User: The target is an outer membrane protein from Catalinimonas alkaloidigena, possibly just one domain, and the binder is a nanobody.

Target: MAQTQGSTKPMKFGYTNVSYILSVMPESKQIESELGTYSRQLENQLKAKAEDFQSRVENYERGQTTMTAEARANTERELQQMQTQIQQFQQEAENNLQKKQMSLLEPVTEKISKAIRSVAEENGYTYIFNSDAGLGTTQILLHAPDEDNVTNLVLKKLGVQPPANATGASK

Starting nanobody: QVQLQESGGGLVQAGGSLRLSCAVSGITHNILELYWYRQAPGKQRELVAIISLLGHAKYADSAKGRFTISRDNTKNTVYLQMDNLKPEDTAVYYCNAKVLGPDYWGQGTQVTVSS

Predicted structure:
Amino acid sequence: MAQTQGSTKPMKFGYTNVSYILSVMPESKQIESELGTYSRQLENQLKAKAEDFQSRVENYERGQTTMTAEARANTERELQQMQTQIQQFQQEAENNLQKKQMSLLEPVTEKISKAIRSVAEENGYTYIFNSDAGLGTTQILLHAPDEDNVTNLVLKKLGVQPPANATGASK
Amino acid sequence: QVQLQESGGGLVQAGGSLRLSCAVSGITHNILELYWYRQAPGKQRELVAIISLLGHAKYADSAKGRFTISRDNTKNTVYLQMDNLKPEDTAVYYCNAKVLGPDYWGQGTQVTVSS
Repeated sequence: MAQTQGSTKPMKFGYTNVSYILSVMPESKQIESELGTYSRQLENQLKAKAEDFQSRVENYERGQTTMTAEARANTERELQQMQTQIQQFQQEAENNLQKKQMSLLEPVTEKISKAIRSVAEENGYTYIFNSDAGLGTTQILLHAPDEDNVTNLVLKKLGVQPPANATGASK
Repeated sequence: QVQLQESGGGLVQAGGSLRLSCAVSGITHNILELYWYRQAPGKQRELVAIISLLGHAKYADSAKGRFTISRDNTKNTVYLQMDNLKPEDTAVYYCNAKVLGPDYWGQGTQVTVSS
């Protein structure tokens, strides 16, 4: 029987850049469009709340000198409650935007992970490293030979053609 | 609360390079889009470059091939590498962030390119 590939054989290392692959996936533009639409929806809601609050503050400022002390206290309490509600809405909107981002990215990053696994198995790689962490913000791999870069193999597995102009992008 | 701070401008000879930075503070989430604009004396502010959350860059025609926008999401910082600078690139450069709420702008950083 042919000898199976295993950890006791000479190791073969590869590397790629997952955030670069993600950026050239056809899903990436749609993900950014969906996030932009969702963000715009949240911004419009926040803007409407802020405008209503500002209008009520201006009305109060114009009329406060003719109000009783009790009416002023009630109005100030209402305005404080509106401000708190706006701050809470903004915090929830920020959290929801972050959750939406993660949910949209997860299927695409899983697709990339599966392609990397297939490349490793098909080409006998023991390990394939990601050169960066996060969305490409932290360099992990400080040096590696160019021939160990499996990015083009992964893109081929995914059926993705890299953009013709990749100047400034790290493969 | 949200603040943008540009740095890296200055005086440079034509053909030279500068790298601009803009740090965004006062926010807890990743910014969807970061922008560089510029405004030359007597002219309207114009877009120079955009970078998306996932790193997609777009450039004005005047910047293509000479300028490179990049971002560091862990620092919420955007960069503009400007190479082969020309006197017509002289302007105040502003960063802008698309966040929830009002648009936020920096104070600007002066770039002066001498012939």

Where is the site?

Reply: It spans helical stretches within target Leu22 to Leu46 and Gln90 to Leu105, plus a loop around Thr137. Numbering is sequential along each chain, not an antibody scheme. Nothing here has been made or tested; all structures and binding effects are predictions.

User: Binder CDR2 residue Leu53 rests against target Gln101, and Leu54 against target Ser28, Glu32 and Leu105. In CDR3, Leu100 meets target Ser39, Glu43, Ala93 and Glu94. Good or bad for binding: p.Leu53Ser/p.Leu54Ser/p.Leu100Phe?

Reply: Bad, with a large predicted loss and no reliable pose. Two serines probably strip away useful nonpolar surface, but no single change can be blamed.

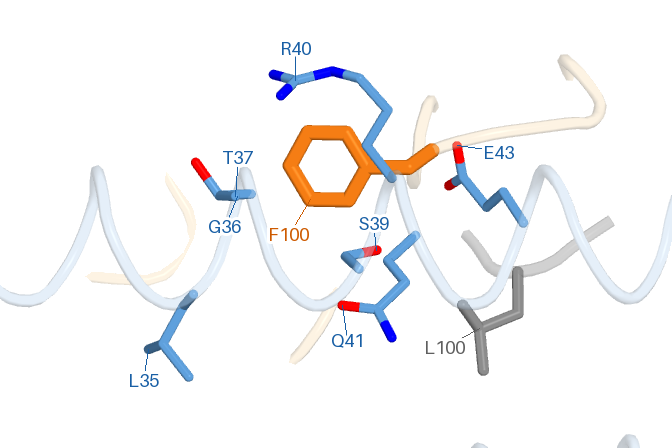
The p.Leu100Phe change, overlaid on the earlier pose near target Leu35, Ser39 and Glu43, with the old side chain gray, the new orange and target residues blue. Here and below, any dashes link polar atoms that lie close in one sampled model; the text follows the consensus of the predictions, so the two can differ.

User: In CDR1, binder Leu32 touches target Leu35. In CDR2, His56 hydrogen-bonds to target Ser28, Glu32 and the Ser23 backbone, and lies against Lys29. What verdict would you give p.Leu32Val/p.His56Gln?

Reply: Unfavourable; predicted binding falls sharply, and the nanobody has no convincing placement. Valine may reach too little, or glutamine may miss the ring's hydrogen bonds.

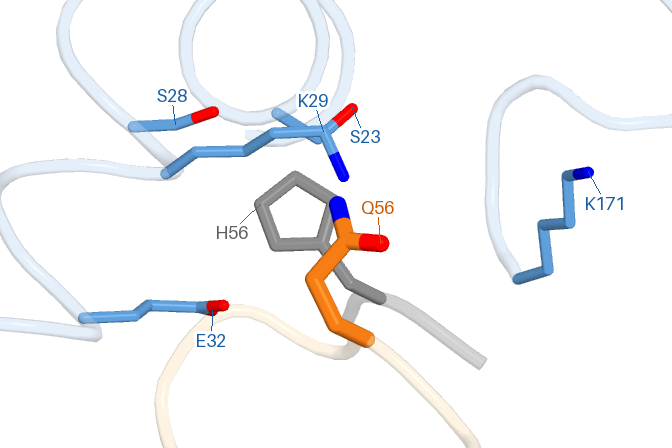
The p.His56Gln change beside target Ser23, Ser28, Lys29 and Glu32.

User: Besides packing, binder Leu54 bonds through its backbone to target Glu32, while Lys98 has no lasting contact. What's the verdict on p.Leu54Ser/p.Lys98Glu?

Reply: Unfavourable, with much weaker predicted binding and an unresolved pose. Lost leucine packing is a plausible cause, though the charge reversal could contribute.

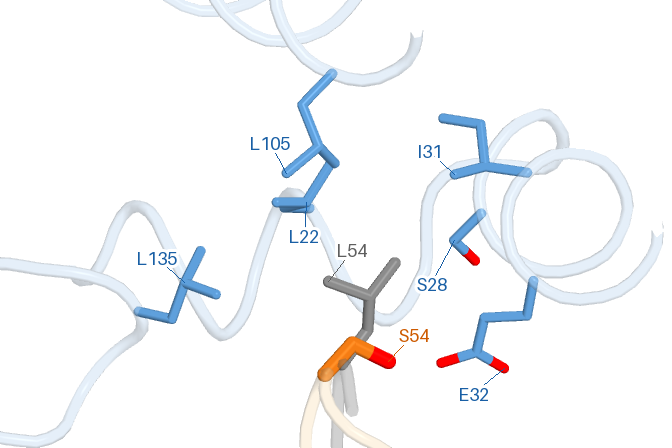
The p.Leu54Ser change, overlaid on the earlier pose among target Leu22, Ser28, Ile31, Glu32 and Leu105.

User: Binder His56 still bridges target Ser23, Ser28 and Glu32. How does p.His56Asn alone affect binding?

Reply: It severely erodes predicted binding, leaving no trustworthy pose. Asparagine can hydrogen-bond too, so histidine's reach and ring shape probably matter.

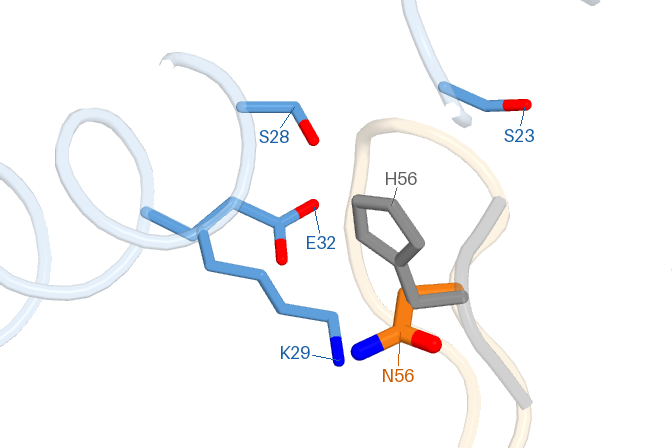
The p.His56Asn change, overlaid on the earlier pose beside target Ser23, Ser28, Lys29 and Glu32.

User: Binder Asn30 grazes target Gln101, and Pro102 has no steady partner. Before I order p.Asn30Ser/p.Pro102Leu, does it hurt binding?

Reply: No, it is predicted to help, and becomes the running best. The new residues add no contacts themselves, but the pose shifts. Binder His29 gains target Gln98, Leu54 gains target Leu22, and framework Tyr79 gains target Thr137, while Leu100 loosens from target Ala93 and Glu94. The repositioning may explain the gain; which change drives it is unclear.

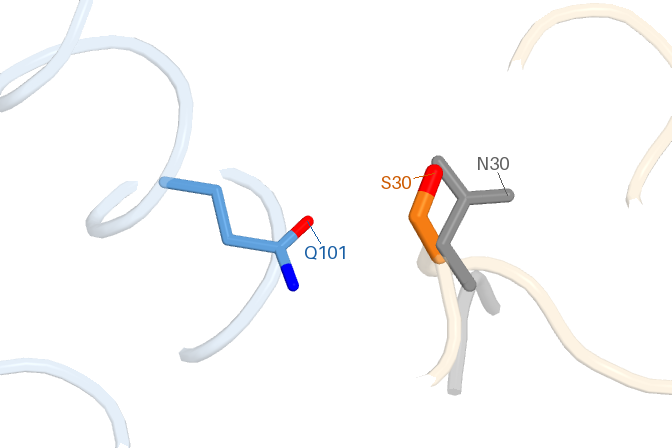
The p.Asn30Ser change next to target Gln101.

User: Binder Ser30 skims target Gln101, Leu32 meets target Leu35, and Leu100 brushes target Leu42, Glu94 and their neighbours. Is p.Ser30His/p.Leu32Val/p.Leu100Trp a help, a hindrance, or neither?

Reply: A major hindrance in the predictions, with no dependable pose. Two larger rings could crowd the interface, or valine could weaken packing; this step cannot separate them.

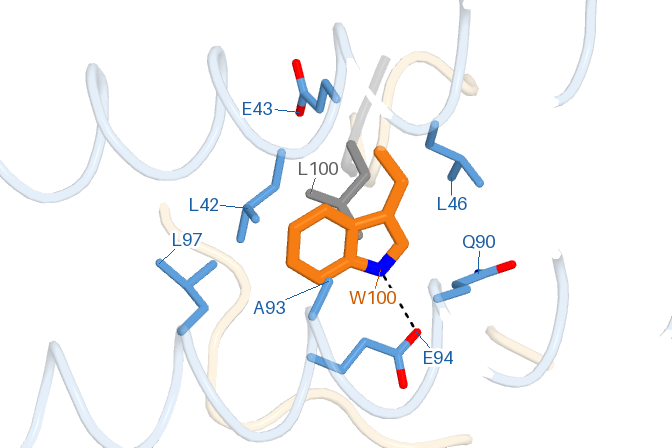
The p.Leu100Trp change near target Leu42, Glu43, Leu46, Ala93 and Glu94.

User: Binder His56 keeps its bonds to target Ser23, Ser28 and Glu32. Good or bad: p.His56Leu?

Reply: Bad: predicted binding drops steeply, and no pose is credible. Leucine offers bulk but no side-chain hydrogen bonds, which this polar patch seems to need.

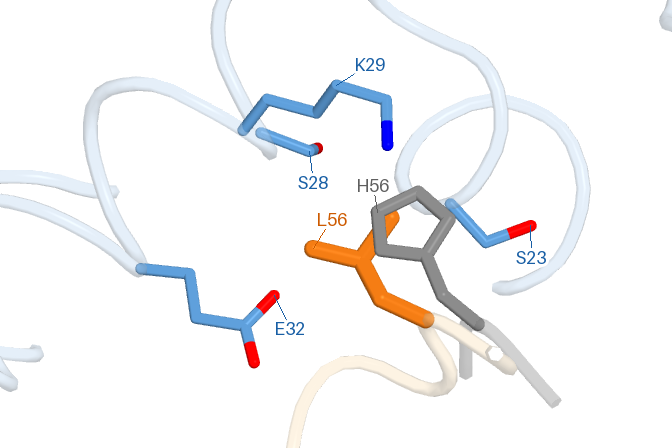
The p.His56Leu change beside target Ser23, Ser28, Lys29 and Glu32.

User: Binder Leu32 leans on target Leu35, Lys98 lacks a stable partner, and Gly101 grazes target Glu43. What verdict would you give p.Leu32Val/p.Lys98Met/p.Gly101Pro?

Reply: Strongly unfavourable; expected binding goes down and the placement is uncertain. Val32 recurs in large losses, but never alone, and proline could also distort CDR3.

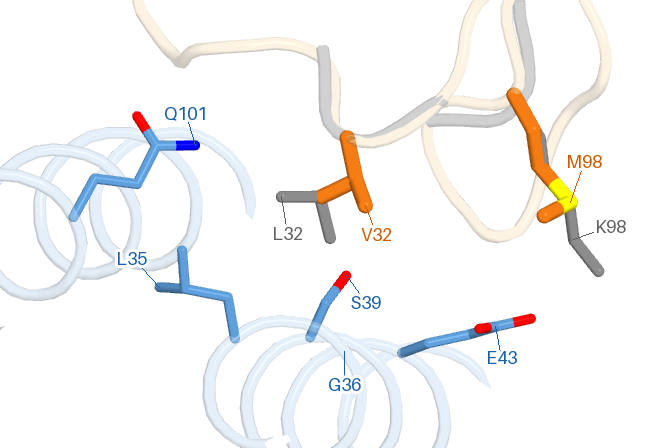
The p.Leu32Val/p.Lys98Met changes, overlaid on the earlier pose near target Leu35, Ser39 and Glu43.

User: Binder Ser30 lightly touches target Gln101, and Leu53 packs against it. What's the verdict on p.Ser30Gln/p.Leu53Ile?

Reply: Unfavourable, with weaker predicted binding. Both replacements keep those contacts, and binder His56 adds packing against target Glu32. However, binder Leu54 loses target Leu105 and Tyr79 loses target Thr137, suggesting a poorer overall fit.

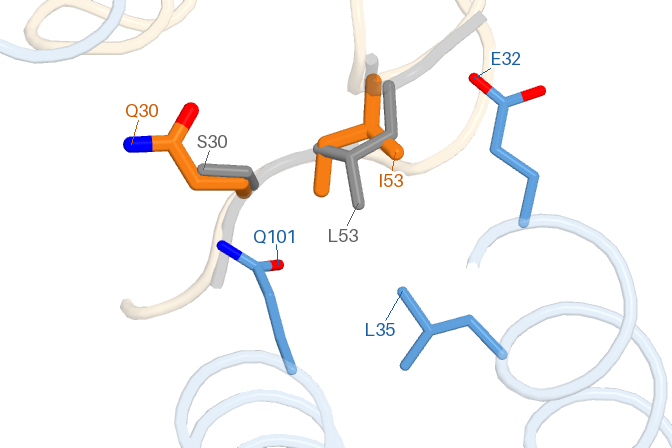
The p.Ser30Gln/p.Leu53Ile changes near target Glu32, Leu35 and Gln101.

User: Binder Ile27 just reaches target Glu94, Leu53 rests on target Gln101, and Val99 makes no regular contact. How does p.Ile27Thr/p.Leu53Phe/p.Val99His affect binding?

Reply: It boosts predicted binding and becomes the running best. Binder Thr27, His99 and Leu100 now pack against target Glu94, with His99 also hydrogen-bonding to it, and Phe53 extends to target Leu105. Polar partners probably suit that carboxylate, though the three changes share the credit.

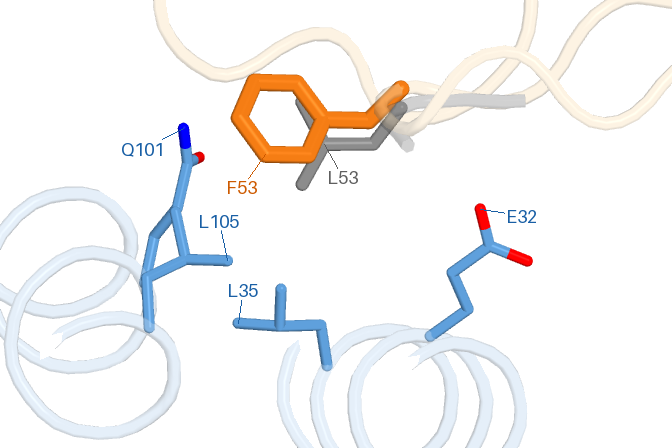
The p.Leu53Phe change among target Glu32, Leu35, Gln101 and Leu105.

User: Binder His56 bonds to target Ser23, Ser28 and Glu32, and His99 to target Glu94. Before I order p.His56Arg/p.His99Gly, does it hurt?

Reply: Yes, predicted binding suffers badly. Arg56 forms a salt bridge with target Glu32 but drops the bonds to both serines. Gly99 leaves target Glu94, and binder Leu54 loses its backbone bond. The salt bridge and new contacts from binder Ser52 and Asn73 apparently cannot compensate.

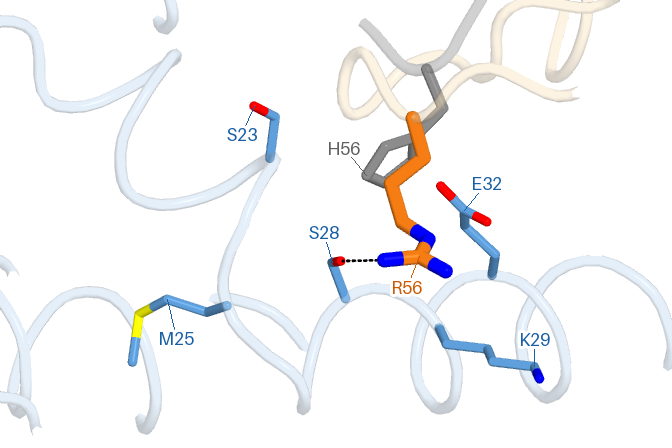
The p.His56Arg change beside target Ser23, Ser28, Lys29 and Glu32.

User: Binder Ser30 now sits against target Leu97. Is p.Ser30Tyr a help, a hindrance, or neither?

Reply: A large hindrance, as modelled. Tyr30 makes a backbone hydrogen bond with target Gln101, but the Leu97 contact goes, as does binder His99's packing on target Glu94. The ring may be too bulky here.

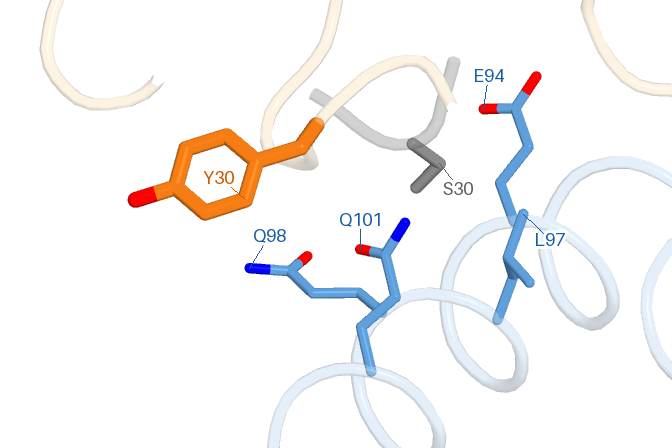
The p.Ser30Tyr change near target Glu94, Leu97, Gln98 and Gln101.

User: Binder Ser30 contacts target Leu97, and Leu32 contacts target Leu35. Good or bad: p.Ser30Asn/p.Leu32Phe?

Reply: Bad, by a wide predicted margin. Neither replacement holds a contact, and binder Leu54 loses its backbone bond. Binder Ile31 instead meets target Leu97, Gln98 and Gln101, suggesting that CDR1 sits differently to accommodate larger side chains.

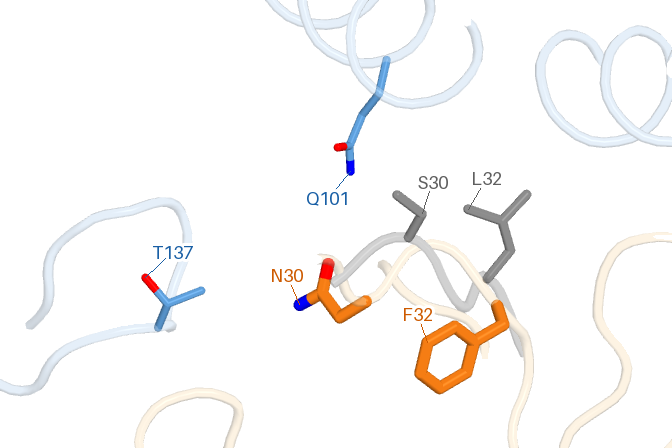
The p.Ser30Asn/p.Leu32Phe changes, with the old binder overlaid on the new pose, near target Gln101 and Thr137.

User: Binder His29 lies against target Gln98. What verdict would you give p.His29Ser?

Reply: Favourable; predicted binding goes up, making this the running best. Ser29 bonds to target Glu94 through both side chain and backbone, and packs against target Leu97 and Gln98. Binder Thr28 gains backbone bonds with target Glu94 and Gln98, and Ser30 with target Gln101. The smaller residue likely lets CDR1 settle closer to the helix.

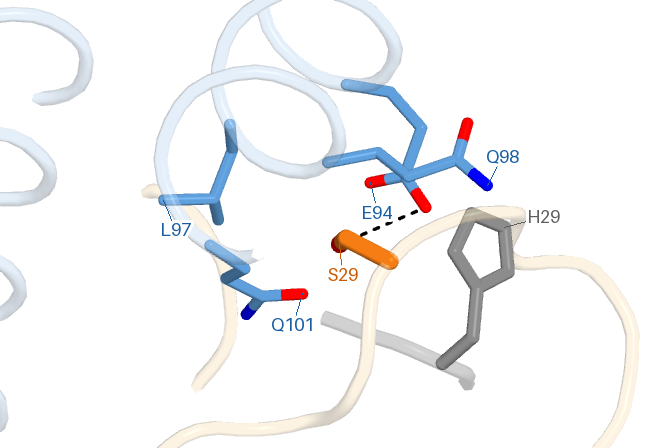
The p.His29Ser change beside target Glu94, Leu97, Gln98 and Gln101.

User: Binder Phe53 covers target Leu35, Gln101 and Leu105, while Asp103 has no consistent contact. What's the verdict on p.Phe53Leu/p.Asp103Glu?

Reply: Neutral. Predicted binding is about unchanged, so the running best stays. Leu53 only brushes target Glu32, Leu35 and Gln101, and Glu103 finds no partner. The ring's extra packing seems dispensable here.

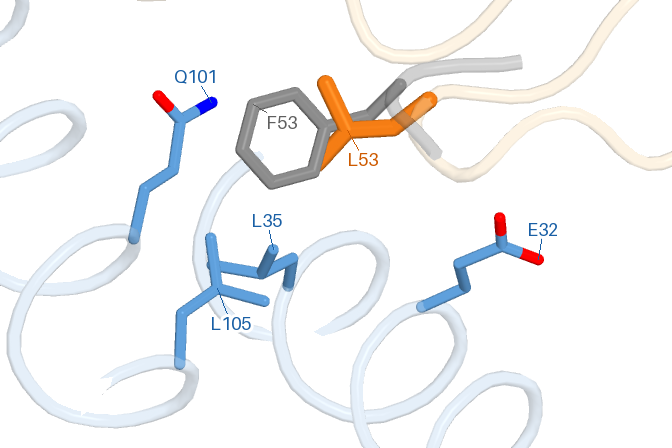
The p.Phe53Leu change near target Glu32, Leu35, Gln101 and Leu105.

User: Binder Phe53 has those same partners, and Lys98 still has none. How does p.Phe53Leu/p.Lys98Glu affect binding?

Reply: It leaves predicted binding roughly as is, and is not kept. Leu53 again touches lightly, and Glu98 is tolerated despite approaching the like charge of target Glu43. That points toward p.Leu54Ser as the trouble in the third step, although the background differs.

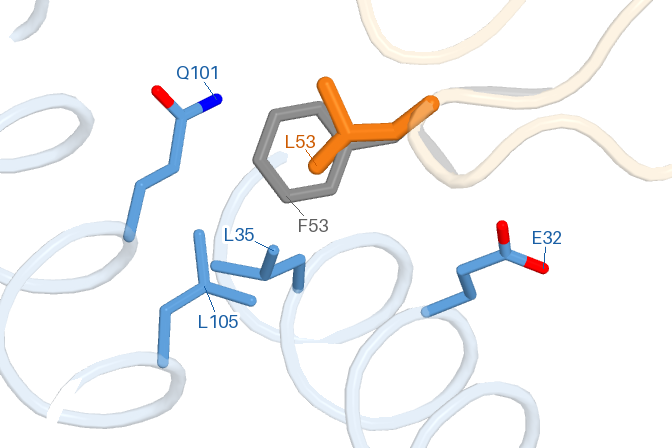
The p.Phe53Leu change amid target Glu32, Leu35, Gln101 and Leu105.

User: Binder Phe53 meets target Leu35, Gln101 and Leu105, His56 bonds to target Ser23 and Glu32, and Gly101 skims target Glu43. Before I order p.Phe53Trp/p.His56Ile/p.Gly101Ser, does it hurt?

Reply: Yes, predicted binding suffers greatly. Trp53 adds target Ile31 and Ser101 still skims, but Ile56 packs without hydrogen bonds. The pose shifts, costing binder Thr28 and Ser29 their backbone bonds to target Glu94. Losing His56 is a likely contributor, given the earlier steps.

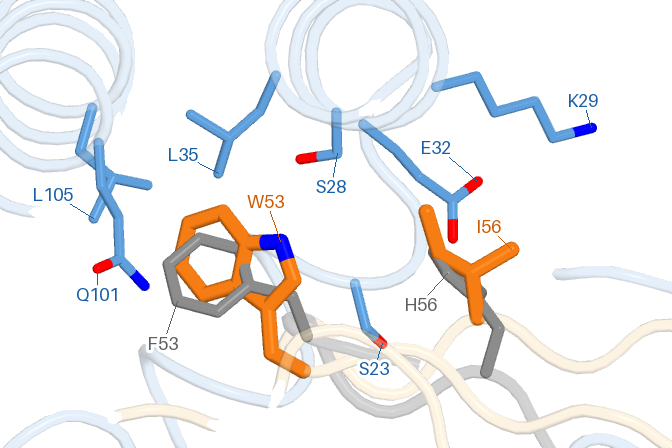
The p.Phe53Trp/p.His56Ile changes near target Ser23, Ser28, Glu32, Leu35, Gln101 and Leu105.

User: Which design comes out best overall?

Reply: The one carrying p.Ile27Thr/p.His29Ser/p.Asn30Ser/p.Leu53Phe/p.Val99His/p.Pro102Leu. It is predicted to bind far better than the start, with a confidently modelled interface.

Final nanobody: QVQLQESGGGLVQAGGSLRLSCAVSGTTSSILELYWYRQAPGKQRELVAIISFLGHAKYADSAKGRFTISRDNTKNTVYLQMDNLKPEDTAVYYCNAKHLGLDYWGQGTQVTVSS

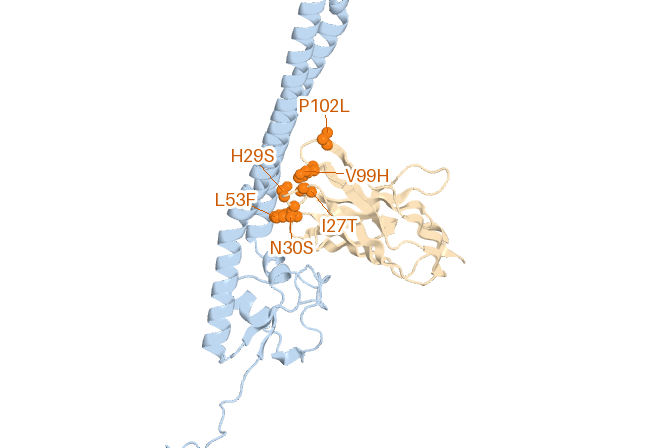
The whole final complex, target pale blue and binder pale orange, with side chains that differ from the start as orange spheres.

User: So what does this target want from a binder?

Reply: The predictions favour small polar residues at binder positions 27 to 30, bonding to target Glu94, Gln98 and Gln101, with His99 also engaging Glu94. They favour histidine at binder position 56, linking target Ser23 and Glu32, while binder Ser52 and the Leu54 backbone also bond to that glutamate.

For nonpolar packing, they favour binder Leu32 against target Leu35, Leu54 against target Ile31 and its neighbours, and Leu100 against target Leu42 and Ala93, though these leucines are only ever changed alongside other residues. Binder position 53 accepts phenylalanine or leucine. Framework Asp72 and Tyr79 meet target Thr138 and Thr137.

The predictions argue most directly against replacing binder His56 or putting a bulky ring at position 30, and more tentatively against shrinking Leu32 or Leu54.